# Mutating a nanobody against a Cyclobacterium G-D-S-L family lipolytic protein

Target sequence: MRSLLLGLILVIVSCETSEKPLPSQRILVIGNSITIHPPDSSIGWNANWGMAASGPDQDYFSLLKADLQKHTAELDMIRENVYPFERGFETIDYDQYEHLKVFQADIIIIRLGENIQDEEIANWNLAEALEEFAFYLGREDTKYIVTTTFWPRPLVNEQLIHVANKNLWKVVDISDLGSDPDNMAIGKFENQAVASHPNDQGMKGISAALARAVRDLE

Starting nanobody (VHH): EVQLLESGGGEVQPGGSLRLSCAASGFTFSNAVMSWYRQAPGKQREWVSVILRRGRAKYAESVKGRFTISRDNAKNTLYLQMSSLRAEDTAVYYCARLFKGLDGKNYVSWGQGTLVTVKP

Predicted structure:
Amino acid sequence: MRSLLLGLILVIVSCETSEKPLPSQRILVIGNSITIHPPDSSIGWNANWGMAASGPDQDYFSLLKADLQKHTAELDMIRENVYPFERGFETIDYDQYEHLKVFQADIIIIRLGENIQDEEIANWNLAEALEEFAFYLGREDTKYIVTTTFWPRPLVNEQLIHVANKNLWKVVDISDLGSDPDNMAIGKFENQAVASHPNDQGMKGISAALARAVRDLE
Amino acid sequence: EVQLLESGGGEVQPGGSLRLSCAASGFTFSNAVMSWYRQAPGKQREWVSVILRRGRAKYAESVKGRFTISRDNAKNTLYLQMSSLRAEDTAVYYCARLFKGLDGKNYVSWGQGTLVTVKP
């Protein structure tokens, strides 16, 4: 009576999920300090990854890349800090971002907004500016994912949701993550702005939400 | 090399009209945000108007309803149609390209300017 040891056949069930490789994907992530920030000793940030992850493999970009790599035959992912867009979205210099356009992303993840000033929204149209910039960076068949802000930015989020709804872009709401101090690097940095950035737990939450959104696009 | 060359300045009577042109080269004009500034004798340079990539425009309060900014992306040319001109409009008018650099700072590329004189 050793046919129950043929439960080794259950191991074969796990192999069926890998018989056909997933299609190649090119993913561009545009964001701010949460996406990538260079070293700045004046604020106590001595790294070159997503602030405030503890290591280069712990930010949401790296976690997302590692997760998607398990299921994608060829994955090419790049990120860019587009803080100039956040502080001057009507006057951003598209010519300085041509390298992102020639990347020819299949998916563009828009994870930004925390540094956009309310005065700029009152004077200009963020939704139109973001739409224009996103379509400059992408192709006609590029798919878009837009997150809400990690910290509360209701006027910004209204515009982000508006442009996403207008264009049928996927919306990922991460605002609940930023309402929980356990998702922040509190007590790990003297600079309070740095300390309020996502810690490893917050980064994992952002990555998990984005991974679901990417799979929903198919 | 960025080059902005203004033309169309001259002398005009109060209430008259002028059209300024700015020929642009050395950058992708259709991707640029373009603007007019002016500098009256003895005064600081001041903003007059801006036109966005899609053609949306904004104006200084002092020129609203009298000045119209426009662009022709096929000709790489910026325009300023000025009407109902007043003595206080006398200035050197500058074509400008506005951009936010990768360092997050504001930059302006300037033309050499064209003089508009509205006679008293």

The site on this lipolytic protein is a largely acidic patch of loops and helices. At the start, the binder's CDR1 meets target T91, Y94 and D95, CDR2 reaches target E90, W124 and E132, and CDR3 lies along target residues between P84 and Y97.

Nothing here is measured in a laboratory: all structures and outcomes are computed predictions. Numbering is sequential along each chain, with no antibody scheme applied, and residues are the binder's unless marked as the target's. Each step mutates the working design, the best so far.

## 1. A57T+L102R+V108L

With only these differences from the starting design, does binding remain the same?

Result: No, predicted binding falls sharply, and the starting design stays.

L102 in CDR3 rests against target Q96 and Y97, while A57 and V108 make no lasting contact. Trading that nonpolar packing for a charge may be costly in this pose, but the variant cannot be placed reliably and no mutation is tested alone.

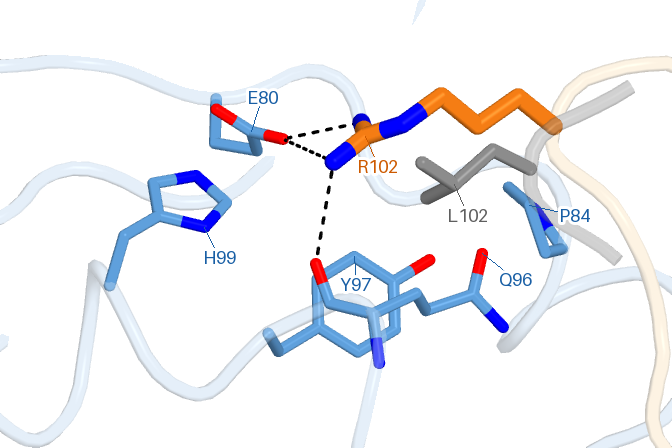
L102R near target Q96 and Y97, with the old side chain gray, the new one orange and target residues blue. These views use one predicted model apiece and draw its polar contacts as dashes; a bond that most other predictions lack is treated as absent in the text.

## 2. F27H+R53Y+R54S

How do these mutations affect the bound state?

Result: It is predicted to be greatly destabilised, so they are dropped.

R53 hydrogen-bonds to the backbone of target E90 and I92, and both CDR2 arginines form salt bridges with target E132. F27 only grazes target D95. No dependable pose emerges, plausibly because neutral tyrosine and serine cannot replace the charge pairing.

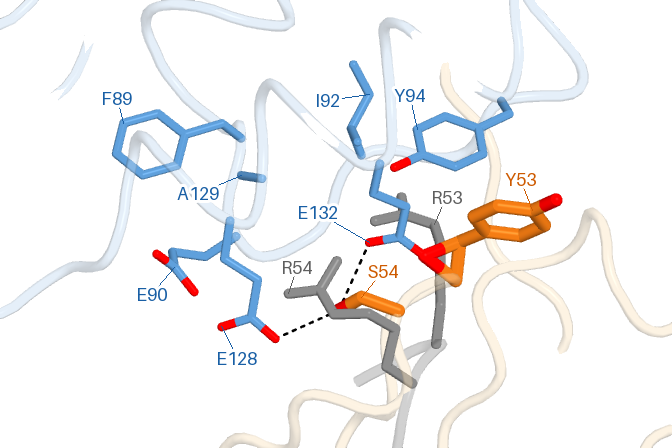
R53Y+R54S beside target E90, I92 and E132.

## 3. K100F+G101R+L102P

Is this a gain-of-binding variant?

Result: No, it suffers a large predicted loss and is set aside.

K100 hydrogen-bonds to the backbone of target R87 and T91, G101 brushes target P84 and Q96, and the L102 backbone bonds to target Q96. Proline restricts the backbone and lacks an amide hydrogen, so it might distort this arrangement, though the variant has no trustworthy pose to confirm it.

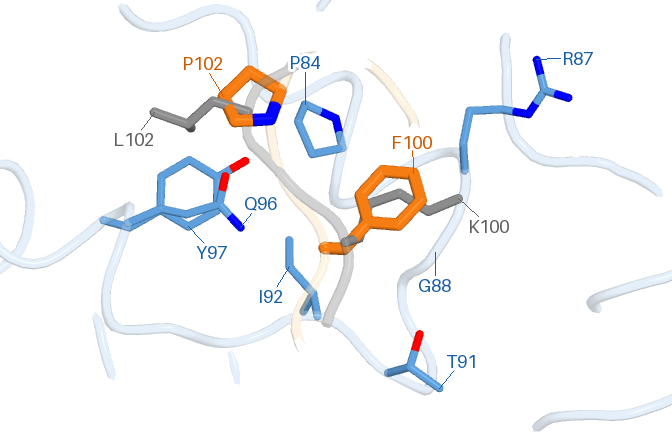
K100F+L102P near target R87, T91 and Q96.

## 4. N31S+G101K+L102H

Could you say whether this change favours binding?

Result: It is computed to be strongly unfavourable and is discarded.

N31 in CDR1 lies against target Y94 and hydrogen-bonds to target D95. Serine may be too short for that role, while lysine and histidine alter the loop facing target Q96. The variant's placement is uncertain, so its contacts are unknown.

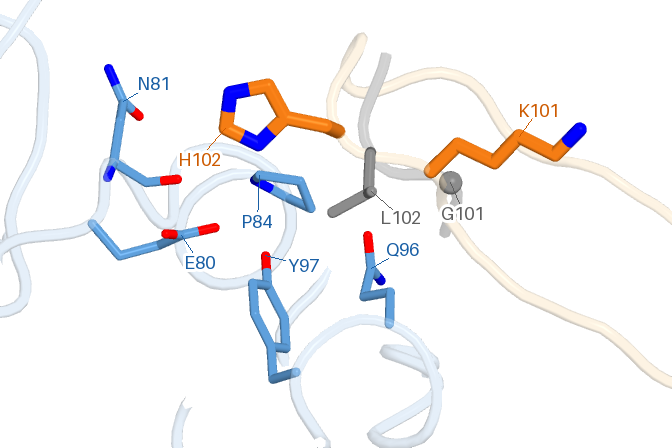
L102H+G101K near target P84, Q96 and Y97.

## 5. K58Y+K100R+Y107K

Does this variant bind less or more avidly than the working design?

Result: Far less avidly, by prediction, so nothing carries forward.

K58 leans on target W124 and bonds to the backbone of target N123, whereas Y107 has no stable partner. K100R keeps the charge near target R87 but enlarges the tip. Disturbed hydrogen bonds could contribute, yet without a credible pose the cause remains open.

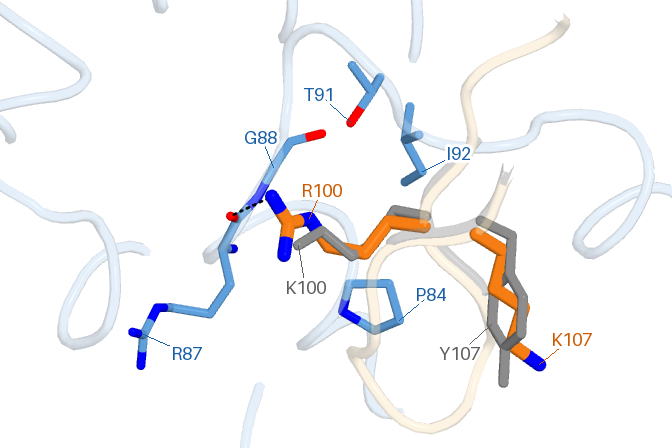
K100R+Y107K with target P84, R87 and T91.

## 6. N31T+G101I+L102F

How does this combination change binding?

Result: It severely erodes predicted binding and is rejected.

Threonine may not reproduce the N31 bond to target D95. Isoleucine replaces a flexible glycine, and phenylalanine adds bulk where L102 meets target Y97. Crowding is possible, but no clear binding mode appears.

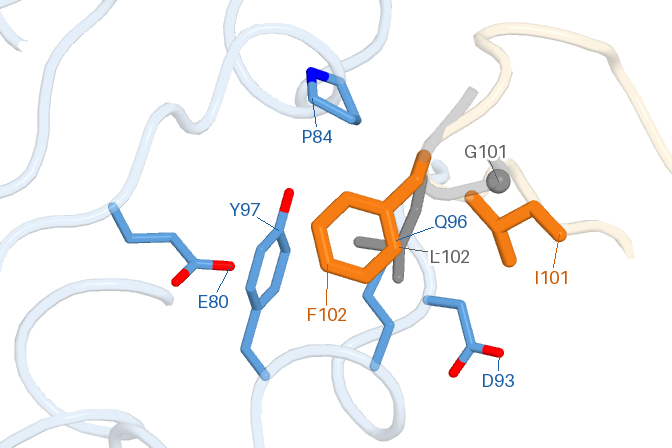
L102F+G101I near target P84, Q96 and Y97.

## 7. L98G+G101R

If only these positions change, does binding stay the same?

Result: No, predicted binding increases, and this becomes the working design.

Where G101 scarcely touches the target, R101 forms a salt bridge with target E120 and bonds to the backbone of target R87. G98 gives up leucine's faint contact with target T91 and may free the loop to move, though the mutations are not separated.

The pose shifts: R56 now pairs with target E90, R97 with target D95, and N31 bonds backbone to backbone with target Y94. R54 loses its salt bridge to target E132, F99 leaves target D93, and K100 leaves target P84.

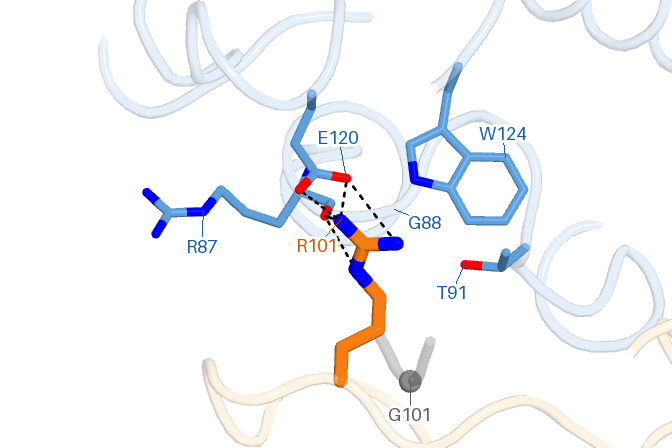
G101R near target R87 and E120, with the old binder laid onto the new pose.

## 8. G98L+K100V+K105F

What happens to the bound state?

Result: The modelled complex is heavily destabilised, and the working design stands.

G98 and K100 have no persistent contacts, and K105 merely skims target Y83, so lost contacts do not explain why the variant finds no reliable pose. Restoring leucine and adding a branched valine may disfavour the loop shape that presents R101.

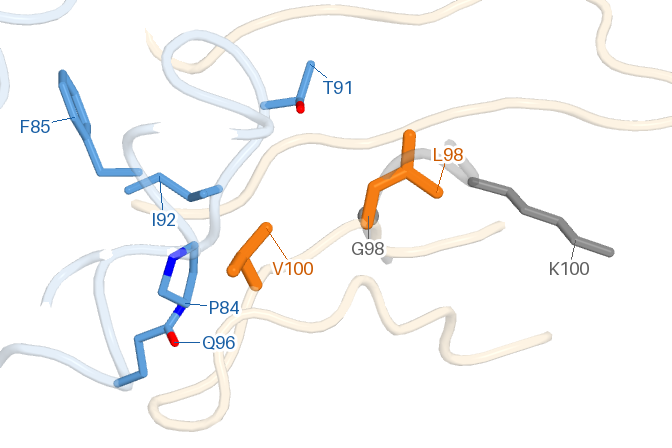
K100V+G98L near target P84 and T91, with the variant laid onto the earlier design's pose.

## 9. F27Y+V33K+K58M

Should this count as a gain of binding?

Result: No, a large loss is predicted, and the variant is dropped.

V33 sits against target T91, where a long, charged lysine may fit poorly. Methionine also cannot make lysine's side-chain hydrogen bonds, putting the K58 link to target N123 at risk, while F27 is peripheral. Neither explanation can be checked without a settled pose.

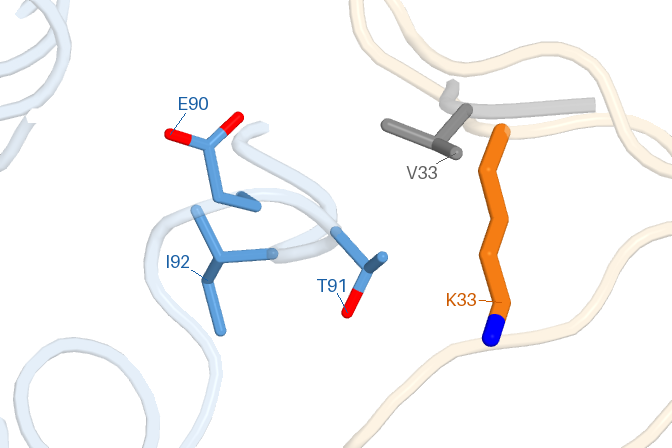
V33K beside target E90, T91 and I92.

## 10. D103E+K105D+V108L

Would you call this change favourable?

Result: Yes, the prediction is favourable, and all three mutations carry forward.

E103 keeps the salt bridge that D103 makes with target R87. D105 loses lysine's light touch on target Y83, and position 108 has no steady contact before or after. These contacts do not explain the gain, although a more negative loop may suit target R87.

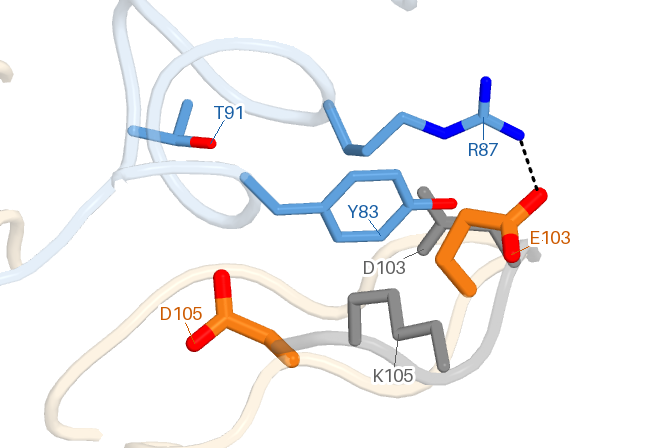
K105D+D103E near target Y83 and R87.

## 11. M34L+L102R+Y107I

Is the target bound less or more avidly?

Result: More avidly in the prediction, making this the working design.

L102 has no lasting contact at this stage. R102 pairs with target E120, and both packs against target R87 and bonds to its backbone despite their like charges. R101 gains packing against target T91 and W124, while E103 trades its salt bridge with target R87 for a backbone hydrogen bond. I107 gives up tyrosine's contact with target D93 and Q96, and position 34 stays off the interface.

L102R also appears in step 1, so its value probably depends on the pose and accompanying mutations.

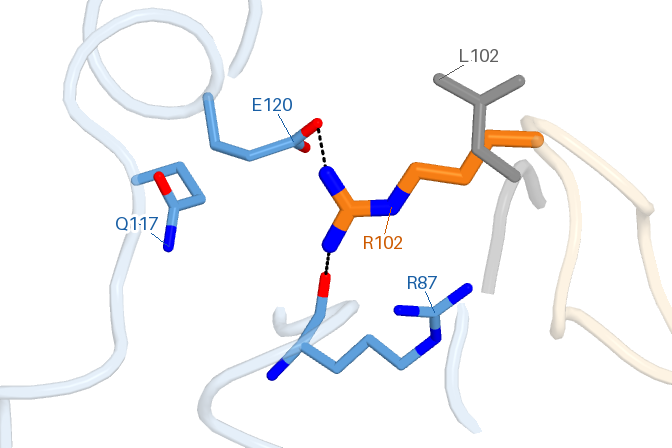
L102R near target R87, Q117 and E120.

## 12. N31F+R101N+D105Q

Briefly, what do these mutations do to binding?

Result: They greatly weaken predicted binding and are not kept.

Phenylalanine cannot supply the hydrogen bonds from N31 to target D95 and Y136. The neutral amides remove the charges pairing R101 with target E120 and D105, by now, with target R87. Any of these losses might account for the lack of a convincing pose.

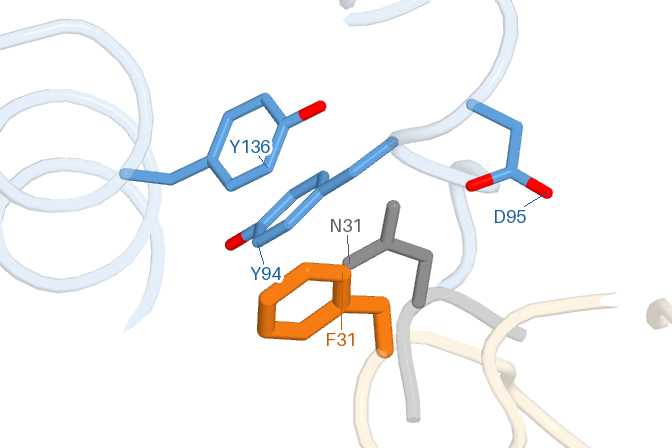
N31F beside target Y94, D95 and Y136.

## 13. K58I+G104D

With just these differences, does binding remain the same?

Result: Yes, predicted binding is about the same, and the working design is retained.

I58 contacts target W124 as K58 does, suggesting that hydrocarbon packing matters more here than charge. D104 loses glycine's glancing contact with target R87. Elsewhere, the R56 bridge to target E90 and F99 packing against target W124 disappear with little net effect.

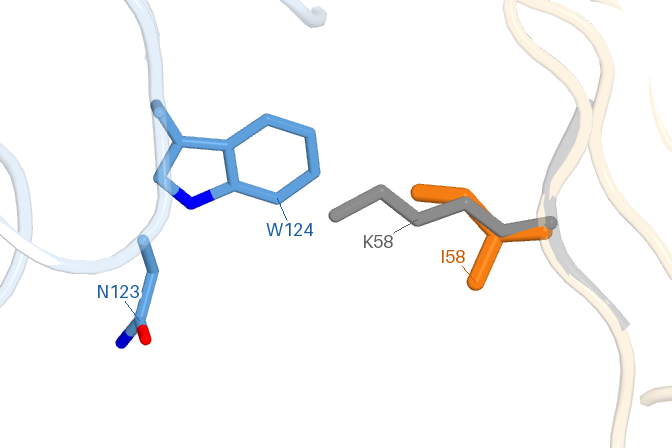
K58I beside target N123 and W124.

## 14. R56I+R97S+R101K

How would you characterise the effect on the bound state?

Result: It is strongly destabilised in the model, and the variant is discarded.

I56 loses the salt bridge to target E90, and S97 loses those to target D93 and D95. K101 still pairs with target E120 but lacks arginine's contacts with target R87, T91 and W124. Hydrogen bonds from T28 to target D95 and N31 to target Y94 also vanish. Since step 13 tolerates losing the R56 bridge, positions 97 and 101 are the likelier causes.

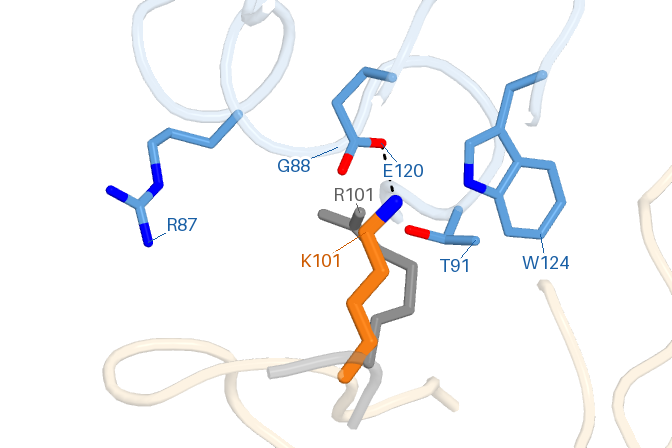
R101K among target R87, T91, E120 and W124.

## 15. R56H+R102Q

Does this variant gain binding?

Result: No, it is predicted to be roughly neutral, so the working design stays.

Neither new residue holds a contact: the links from R56 to target E90 and from R102 to target R87 and E120 disappear. E103 and D105 also release target R87, while R54 gains packing against target E128. Both replaced arginines seem dispensable, which cautions against crediting step 11 to R102's contacts alone.

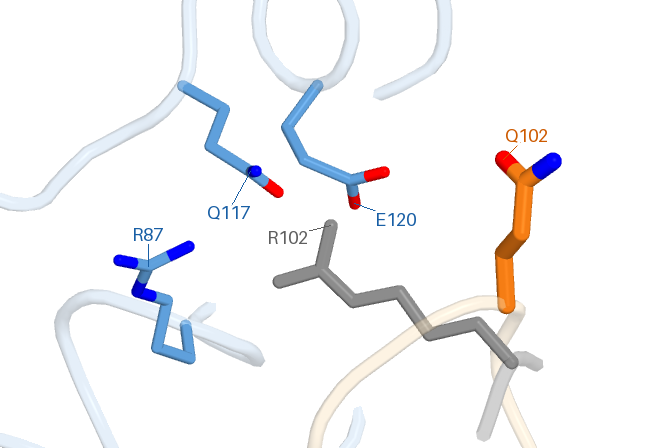
R102Q near target R87, Q117 and E120.

## 16. T28E+R54F+R97S

Could this be a favourable change?

Result: No, it is predicted to be highly unfavourable and is rejected.

T28 hydrogen-bonds to target D95, which glutamate might repel. Phenylalanine replaces R54 beside acidic target E132, and serine removes the charge facing target D93 and D95. No reliable pose results. R97S is shared with step 14, making it a suspect, though it is never tested alone.

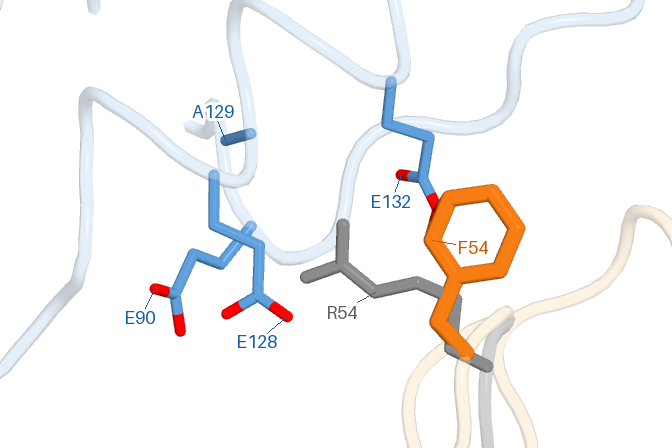
R54F near target E128, A129 and E132.

## The best design and what the target wants

The design from step 11 is the best overall and is predicted to bind far better than the start. It carries M34L+L98G+G101R+L102R+D103E+K105D+Y107I+V108L.

Final sequence: EVQLLESGGGEVQPGGSLRLSCAASGFTFSNAVLSWYRQAPGKQREWVSVILRRGRAKYAESVKGRFTISRDNAKNTLYLQMSSLRAEDTAVYYCARGFKRREGDNILSWGQGTLVTVKP

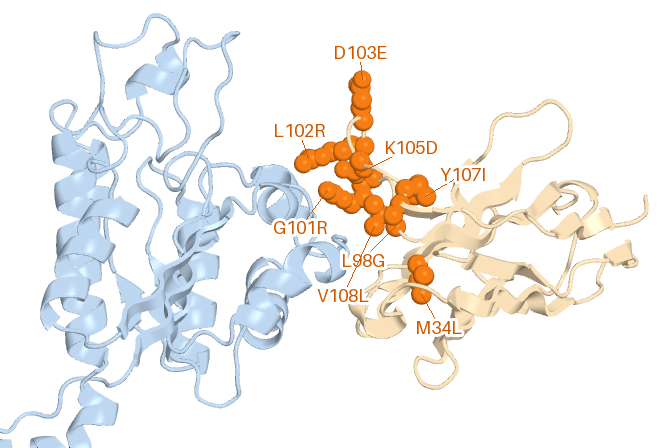
The final complex, with the target pale blue, the binder pale orange and side chains that differ from the start as orange spheres.

The predictions favour arginines that engage the target's acids: R53 at target E132, R97 at target D93 and D95, and R101 at target E120, with glycine at 98 perhaps allowing that reach. They also favour compact polar residues, T28 and N31, around target D95, and nonpolar packing by V33, L52 and F99 around target T91 and W124.

Positions 56, 58, 102 and 104 appear more tolerant in the final pose. The predictions argue against neutralising the central arginines, swapping R101 for lysine, adding bulk at 31 or 33, or placing an acid at 28. Because every step combines mutations, these single-position preferences remain inferences.